Q: What surface does this nanobody cover? Its target is an Hpt domain-containing protein from a Bacteroidota bacterium.

Target: MHTNLDYLRKVTESNEDMMKELIVIFKDQSLQLMDQLTGALQNKDWKAIAQLAHKAKSNVAVMGMQEMADELKKLELWAREQKNTEEYGKIIEKYKLVTQEALNELKEYLI

Starting nanobody: EVQLVESGGGVVQPGGSLRLSCVASRIISLISDMAWYRQTPGNQRDWLATIYLPDGDEYADSVKGRFTVSRDNAKNTVYLQMNSLRPEDTALYYCRDDLRDYWGQGTLVTVSS

This is the structural model for those sequences.
């Protein structure tokens, strides 16, 4: 299980409507970021990858996805220095897979 | 509509202190890391500090030990406490929503005798 909603429950005081709103935002942002990261990788736009990885890190961290957030932080830092570019595709594919699994975990909030 | 509003800028003598505020929408306050930047004329905006969700913070070396970022979620507000101010801290100070790249309009800080 990738998600941990403890933070969201705390800050929303377990308000179900607000939690649904935040989870819908997570979904919409995740879909956009996955597409943008894929495109940035294809174009070898390392500056864009750094910016997008930062946004993706923030987005998954709110959902308690700390392992994925740590990998995205690593991607962000590497992309700023254009280091280890051969590893970016692996991290981006993991991000897409883990996030799809997270959205499945959250599907009851998305109905 | 997302709005970020900075306040608390002003004129202060060297060695003085100011506390800047950044009020955000409720949604942004709950889901976004928030950052402080400053800008002098003709230069790029310089990153100063970020406050992370759910916790944590990070500072630029130039302000570490002098500036402190904090958050009050009940007020949807992020603060920048600035101590031991120097003339080179004179700048327009911005808060930024790191998730969606929204910026405030800025608040001016002048450190002068």
């Amino acid at each position: 299980m990738h998600t941990n909603l403890d933070y969201l429950r705390k800050v929303t005081e377990s308000n179900e409507d607000m939690m649904k709103e935040l989870i819908v935002i997570f979904k919409d942002q995740s879909l956009q970021l996955m597409d943008q990261l894929t495109g940035a990788l294809q174009n070898k736009d390392w500056k864009a990858i750094a910016q997008l990885a930062h946004k993706a890190k923030s987005n998954v961290a709110v959902m308690g996805m700390q392992e994925m957030a740590d990998e995205l932080k690593k991607l962000e830092l590497w992309a700023r220095e254009q280091k280890n570019t051969e590893e970016y595709g692996k991290i981006i594919e993991k991000y897409k897979l883990v996030t799809q699994e997270a959205l499945n975990e959250l599907k009851e909030y998305l109905i | 509509e997302v709005q970020l509003v900075e306040s608390g800028g002003g004129v202060v003598q060297p060695g003085g202190s100011l506390r800047l505020s950044c009020v955000a929408s409720r949604i942004i306050s709950l889901i976004s890391d928030m950052a402080w930047y400053r800008q002098t004329p003709g230069n790029q905006r310089d990153w100063l500090a970020t406050i992370y969700l759910p916790d944590g913070d990070e500072y630029a070396d130039s302000v570490k030990g002098r500036f402190t970022v904090s958050r009050d979620n009940a007020k949807n507000t992020v603060y920048l406490q600035m101590n031991s101010l120097r003339p080179e801290d004179t700048a327009l100070y911005y808060c930024r929503d790191d998730l969606r790249d929204y910026w405030g309009q800025g608040t001016l800080v002048t450190v002068s005798s």

A: It covers a helical face with both hydrophobic and polar side chains. All structures and outcomes here are computed, not measured, with changes in binding reflecting how a structure predictor rates each variant's interface. Numbering runs sequentially along each chain, not by an antibody scheme.

Q: What does changing the binder's leucine 30 to phenylalanine do, in CDR1?

A: Predicted binding is about the same. Both residues make a backbone hydrogen bond to the target's Tyr7 and rest against its Val11 and Leu22. The ring also reaches Thr12 and Met18, to no evident benefit, so the starting sequence remains the working design.

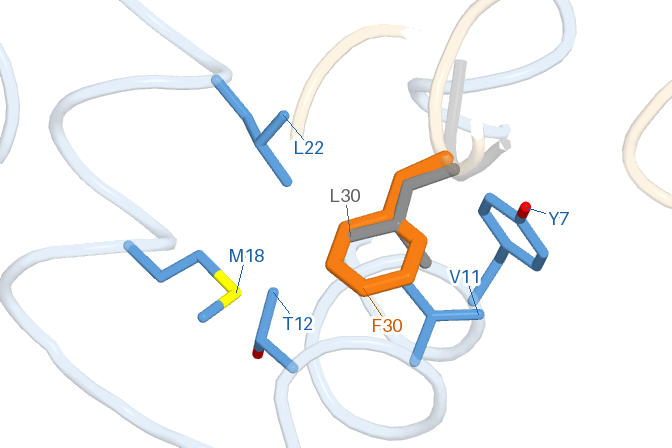
Leucine 30 to phenylalanine beside target Tyr7, Val11, Thr12, Met18 and Leu22, with the old side chain gray, the new orange and the target blue. Only one of the repeated predictions is pictured each time, with dashes for its possible hydrogen bonds; the text goes by what most predictions agree on, which may be fewer bonds.

Q: And next door, isoleucine 31 to proline?

A: This design is less likely to bind, by the model. Ile31 only grazes the target's Leu22, Ile25 and Val62, yet with proline the binder cannot be placed reliably. Proline restricts the backbone and may distort the loop, so isoleucine stays.

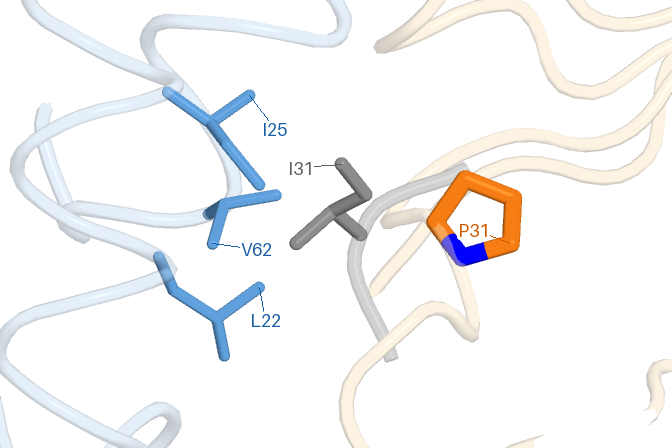
Isoleucine 31 to proline, with target Leu22, Ile25 and Val62.

Q: In CDR2, what about tyrosine 52 to aspartate?

A: It is a better predicted binder and becomes the working design. Tyrosine hardly meets the target's Lys57, whereas aspartate forms a salt bridge with it and a hydrogen bond to His54. The binder's Asp33 also gains a bond to that histidine. A short acidic side chain seems to suit this basic patch.

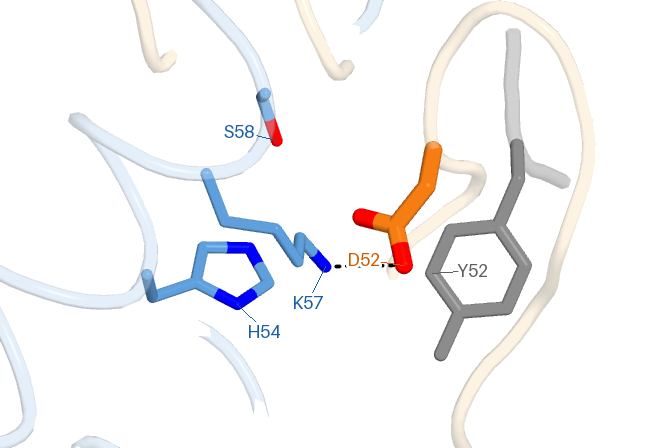
Tyrosine 52 to aspartate, with target His54, Lys57 and Ser58.

Q: How does aspartate 98 to leucine fare, in CDR3?

A: The model finds it about as likely to bind. In the working design, Asp98 merely brushes the target's His54 and Lys55, and leucine does likewise. The position appears to contribute little, and aspartate is retained.

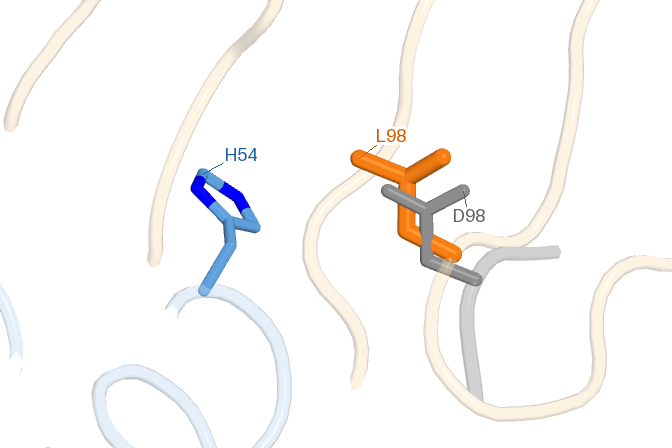
Aspartate 98 to leucine, with target His54.

Q: And aspartate 101 to leucine?

A: The result is a poorer predicted binder. Asp101 forms a salt bridge with the target's Lys55, which leucine cannot do, and the predicted placement becomes uncertain. That charge pair probably helps anchor CDR3, and it stays.

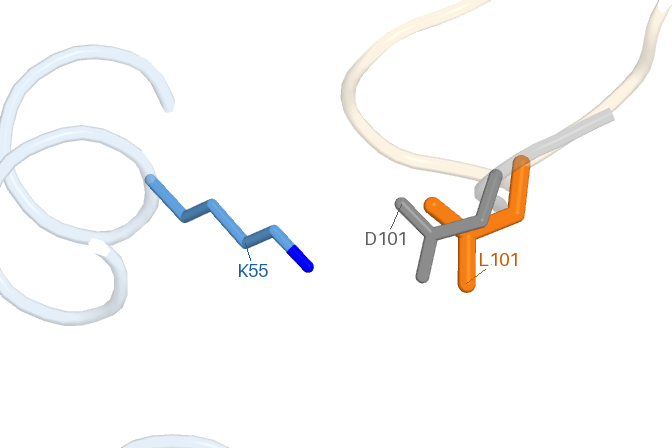
Aspartate 101 to leucine, with target Lys55.

Q: What happens with isoleucine 31 to lysine?

A: By the model, binding becomes far less likely, and the substitution is dropped. Ile31 now nestles against the target's Leu22 and Ile25, while the lysine design has no dependable pose. Burying a charge among those hydrophobic residues would plausibly be costly.

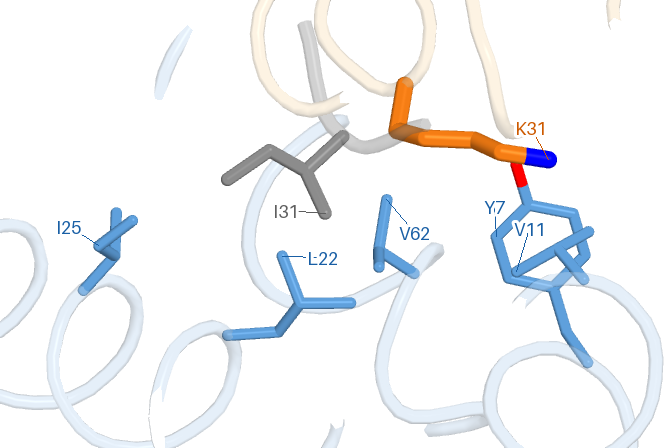
Isoleucine 31 to lysine, laid onto the earlier design's pose, with target Tyr7, Val11, Leu22, Ile25 and Val62.

Q: What about leucine 53 to asparagine, in CDR2?

A: That makes a poorer predicted binder, so leucine remains. It lightly touches the target's Tyr7, Ser58, Ala61 and Val62, while asparagine hydrogen-bonds to Tyr7. The contacts leave the decline unexplained, though the new bond may not repay taking a polar group out of water.

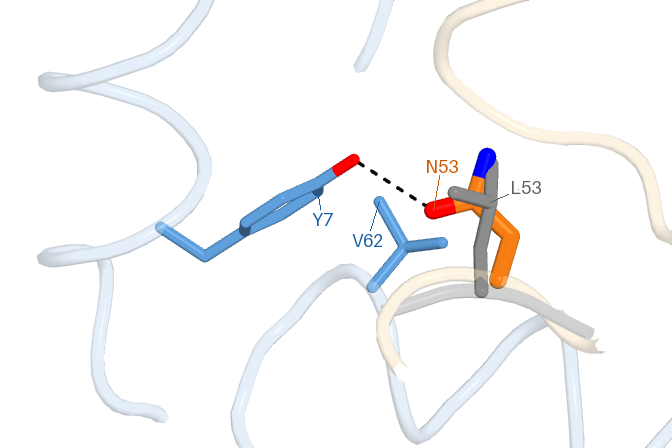
Leucine 53 to asparagine, with target Tyr7 and Val62.

Q: And aspartate 33 to glutamate, in CDR1?

A: The model rates it less likely to bind. Asp33 hydrogen-bonds to the target's His54 and Ser58, but with glutamate no trustworthy arrangement emerges. Since the charge is unchanged, the extra length is the likely problem, and aspartate is kept.

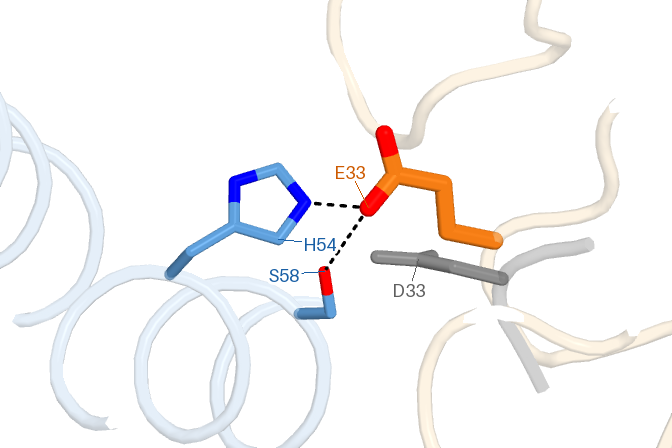
Aspartate 33 to glutamate, with target His54 and Ser58.

Q: How do leucine 30 to aspartate and proline 54 to leucine do together?

A: They give a much poorer predicted binder, and neither is kept. Leu30 lies against the target's Val11, and Pro54 against its Tyr7 and Ala61. After the substitutions, the binder's position is unresolved. A charge beside valine could be unfavorable, as could a reshaped CDR2, but this design cannot separate the two.

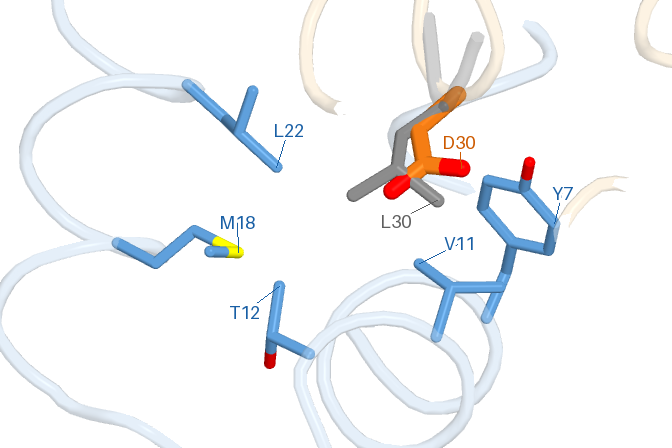
Leucine 30 to aspartate, laid onto the earlier design's pose, with target Tyr7, Val11, Thr12, Met18 and Leu22.

Q: What of isoleucine 31 to leucine?

A: This design is less likely to bind, by the model, so Ile31 stays. Leucine keeps the packing on the target's Leu22 and Ile25 and adds Val62, so contacts alone do not account for it. With proline and lysine also faring worse, isoleucine's branching near the backbone may matter to the loop's shape.

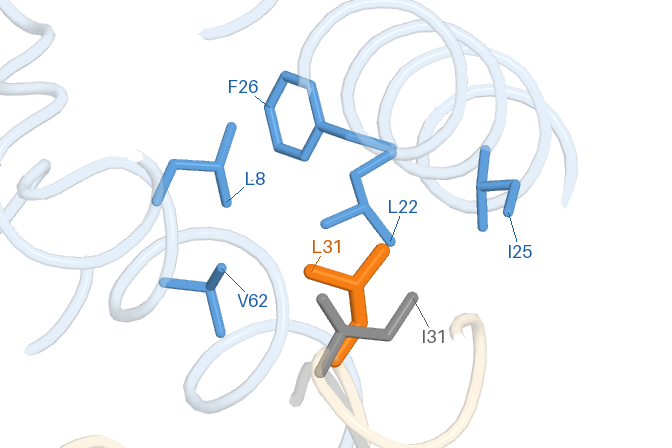
Isoleucine 31 to leucine, with target Leu8, Leu22, Ile25, Phe26 and Val62.

Q: What about proline 54 to phenylalanine along with leucine 99 to glutamine?

A: The pair yields a far better predicted binder, which is now the working design. In CDR2, Phe54 keeps proline's contacts with the target's Tyr7 and Ala61 and extends to Val62. In CDR3, Leu99 packs against the target's Gln29 and bonds to it through the backbone, whereas Gln99 hydrogen-bonds to Gln29 and to the backbone of Lys55.

The binder's Asp55 also gains a salt bridge to the target's Lys57. Fuller hydrophobic coverage and better polar pairing could both help, and neither substitution can take the credit alone.

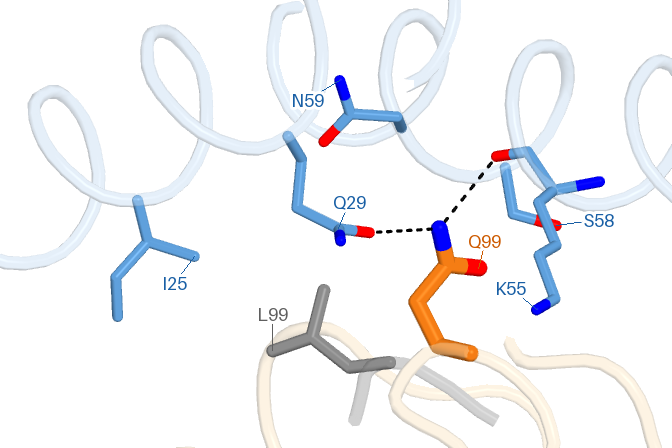
Leucine 99 to glutamine, with target Ile25, Gln29, Lys55, Ser58 and Asn59.

Q: And arginine 100 to leucine, in CDR3?

A: Binding is more likely, by the model, and this becomes the working design. Arginine only skims the target's Ile25 and Gln29, while leucine settles against Gln29. The binder's Gln99 shifts too, making a backbone bond to Gln29 and leaning on the target's Asn59. A compact nonpolar side chain may seat the loop better.

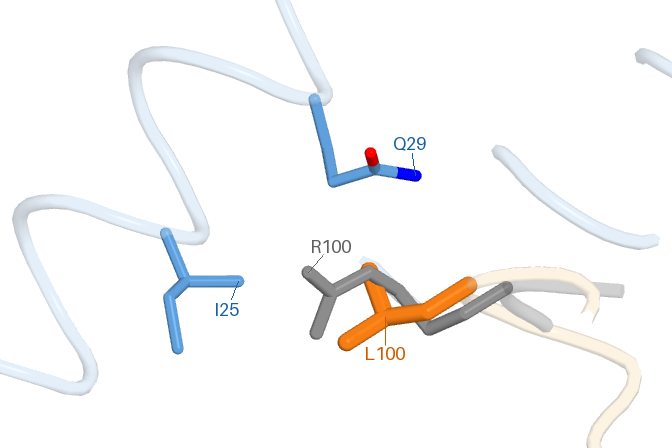
Arginine 100 to leucine, with target Ile25 and Gln29.

Q: What does glutamine 99 to tyrosine do?

A: It produces a poorer predicted binder, so glutamine stays. Tyrosine preserves the contacts with the target's Gln29 and Asn59, adding packing on Ile25 and a hydrogen bond to Asn59. However, the binder's Asp52 loses its bond to the target's His54. The bulky ring may gain locally while disturbing the fit elsewhere.

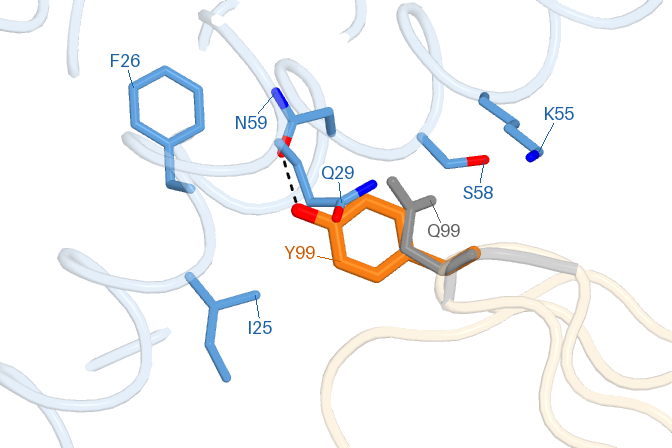
Glutamine 99 to tyrosine, with target Ile25, Phe26, Gln29, Lys55, Ser58 and Asn59.

Q: Back in CDR2, how about aspartate 55 to asparagine?

A: The model judges it less likely to bind. Asp55 pairs with the target's Lys57, whereas neutral asparagine holds no consistent contact. The binder's Asp52 also loses its links to the target's His54 and Lys57. The two side chains are similar in size, which points to charge as the reason, and aspartate remains.

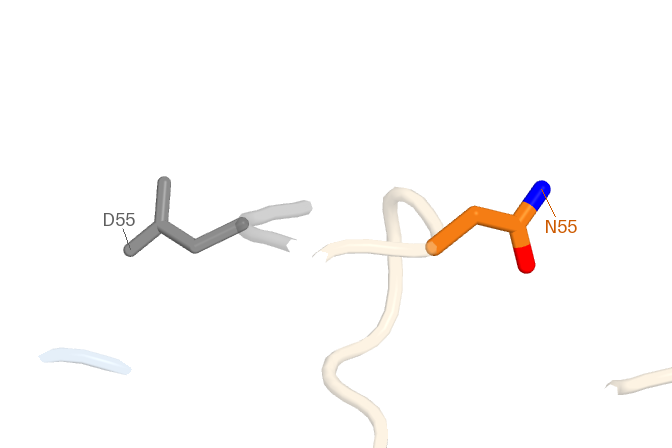
Aspartate 55 to asparagine, with the old binder laid onto the new pose and no target residue near enough to draw.

Q: And phenylalanine 54 to isoleucine?

A: That is a far poorer predicted binder, and the ring is kept. Phe54 spans the target's Tyr7, Ala61 and Val62, but isoleucine reaches only Ala61. Salt bridges from the binder's Asp52 to the target's Lys57, and from its Glu58 to the target's Arg80, also vanish. The ring apparently fills the patch and steadies the surrounding loop.

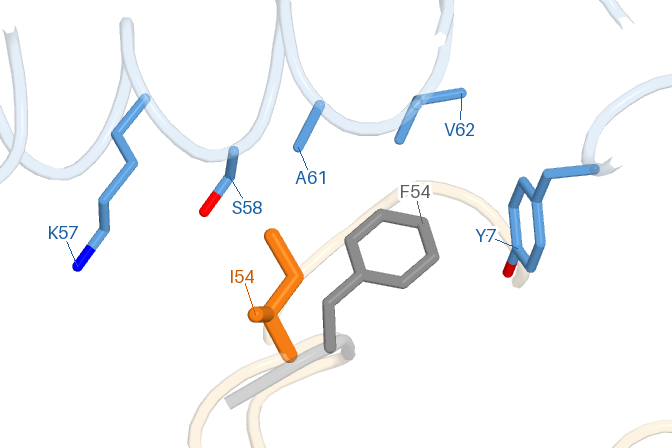
Phenylalanine 54 to isoleucine, with target Tyr7, Lys57, Ser58, Ala61 and Val62.

Q: What about leucine 30 to asparagine?

A: By the model, it is much less likely to bind, so leucine stays. Asparagine retains the backbone bond to the target's Tyr7 and the contact with Val11, but the binder's Ile27 loses the target's Glu21, and its Asp52 loses the bridge to Lys57. Given that phenylalanine is tolerated here, the site probably needs a hydrophobic side chain.

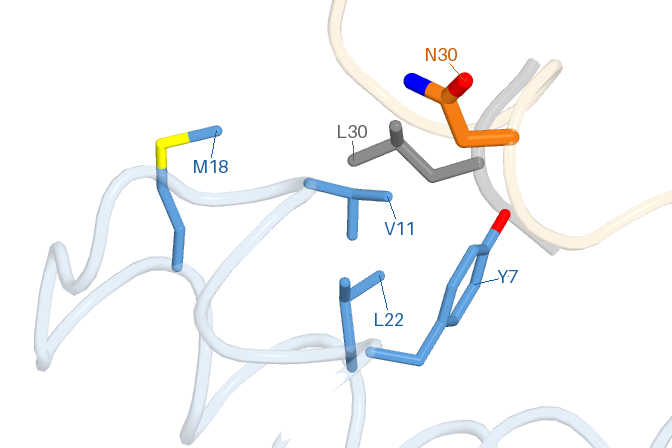
Leucine 30 to asparagine, with target Tyr7, Val11, Met18 and Leu22.

Q: Which design comes out best overall?

A: The one carrying tyrosine 52 to aspartate, proline 54 to phenylalanine, leucine 99 to glutamine and arginine 100 to leucine. It is a far better predicted binder than the start, and its interface is modelled with confidence.

Final nanobody: EVQLVESGGGVVQPGGSLRLSCVASRIISLISDMAWYRQTPGNQRDWLATIDLFDGDEYADSVKGRFTVSRDNAKNTVYLQMNSLRPEDTALYYCRDDQLDYWGQGTLVTVSS

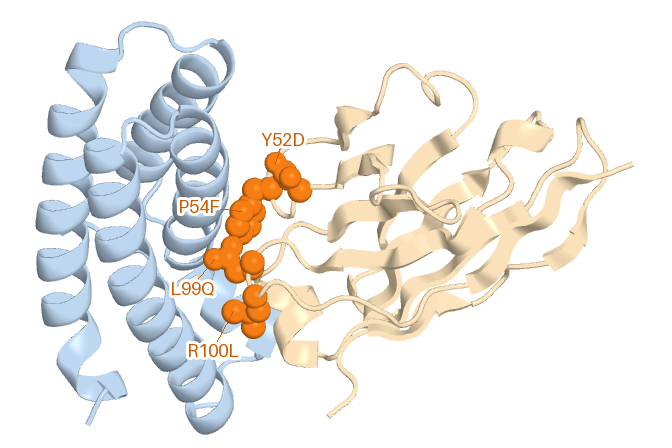
The whole final complex, with the target pale blue, the binder pale orange and the side chains that differ from the start as orange spheres.

Q: So what does this target want from a binder?

A: The predictions favor hydrophobic side chains over the target's Tyr7, Val11, Leu22, Ala61 and Val62: on the binder, leucine or phenylalanine at 30, isoleucine at 31 and an aromatic ring at 54, with leucine kept at 53. For the target's His54, Lys55, Lys57 and Ser58, they favor aspartates at binder positions 33, 52, 55 and 101. Around the target's Gln29 and Asn59, the binder's Gln99 and Leu100 fit best among those tried.

They argue against polar or charged residues in the hydrophobic patch, replacing Ile31, shrinking Phe54, lengthening Asp33, removing the charge at 55 or 101, and a bulky ring at 99. Added contacts alone are a poor guide, since the favored side chains match the target's chemistry while leaving most of the interface in place.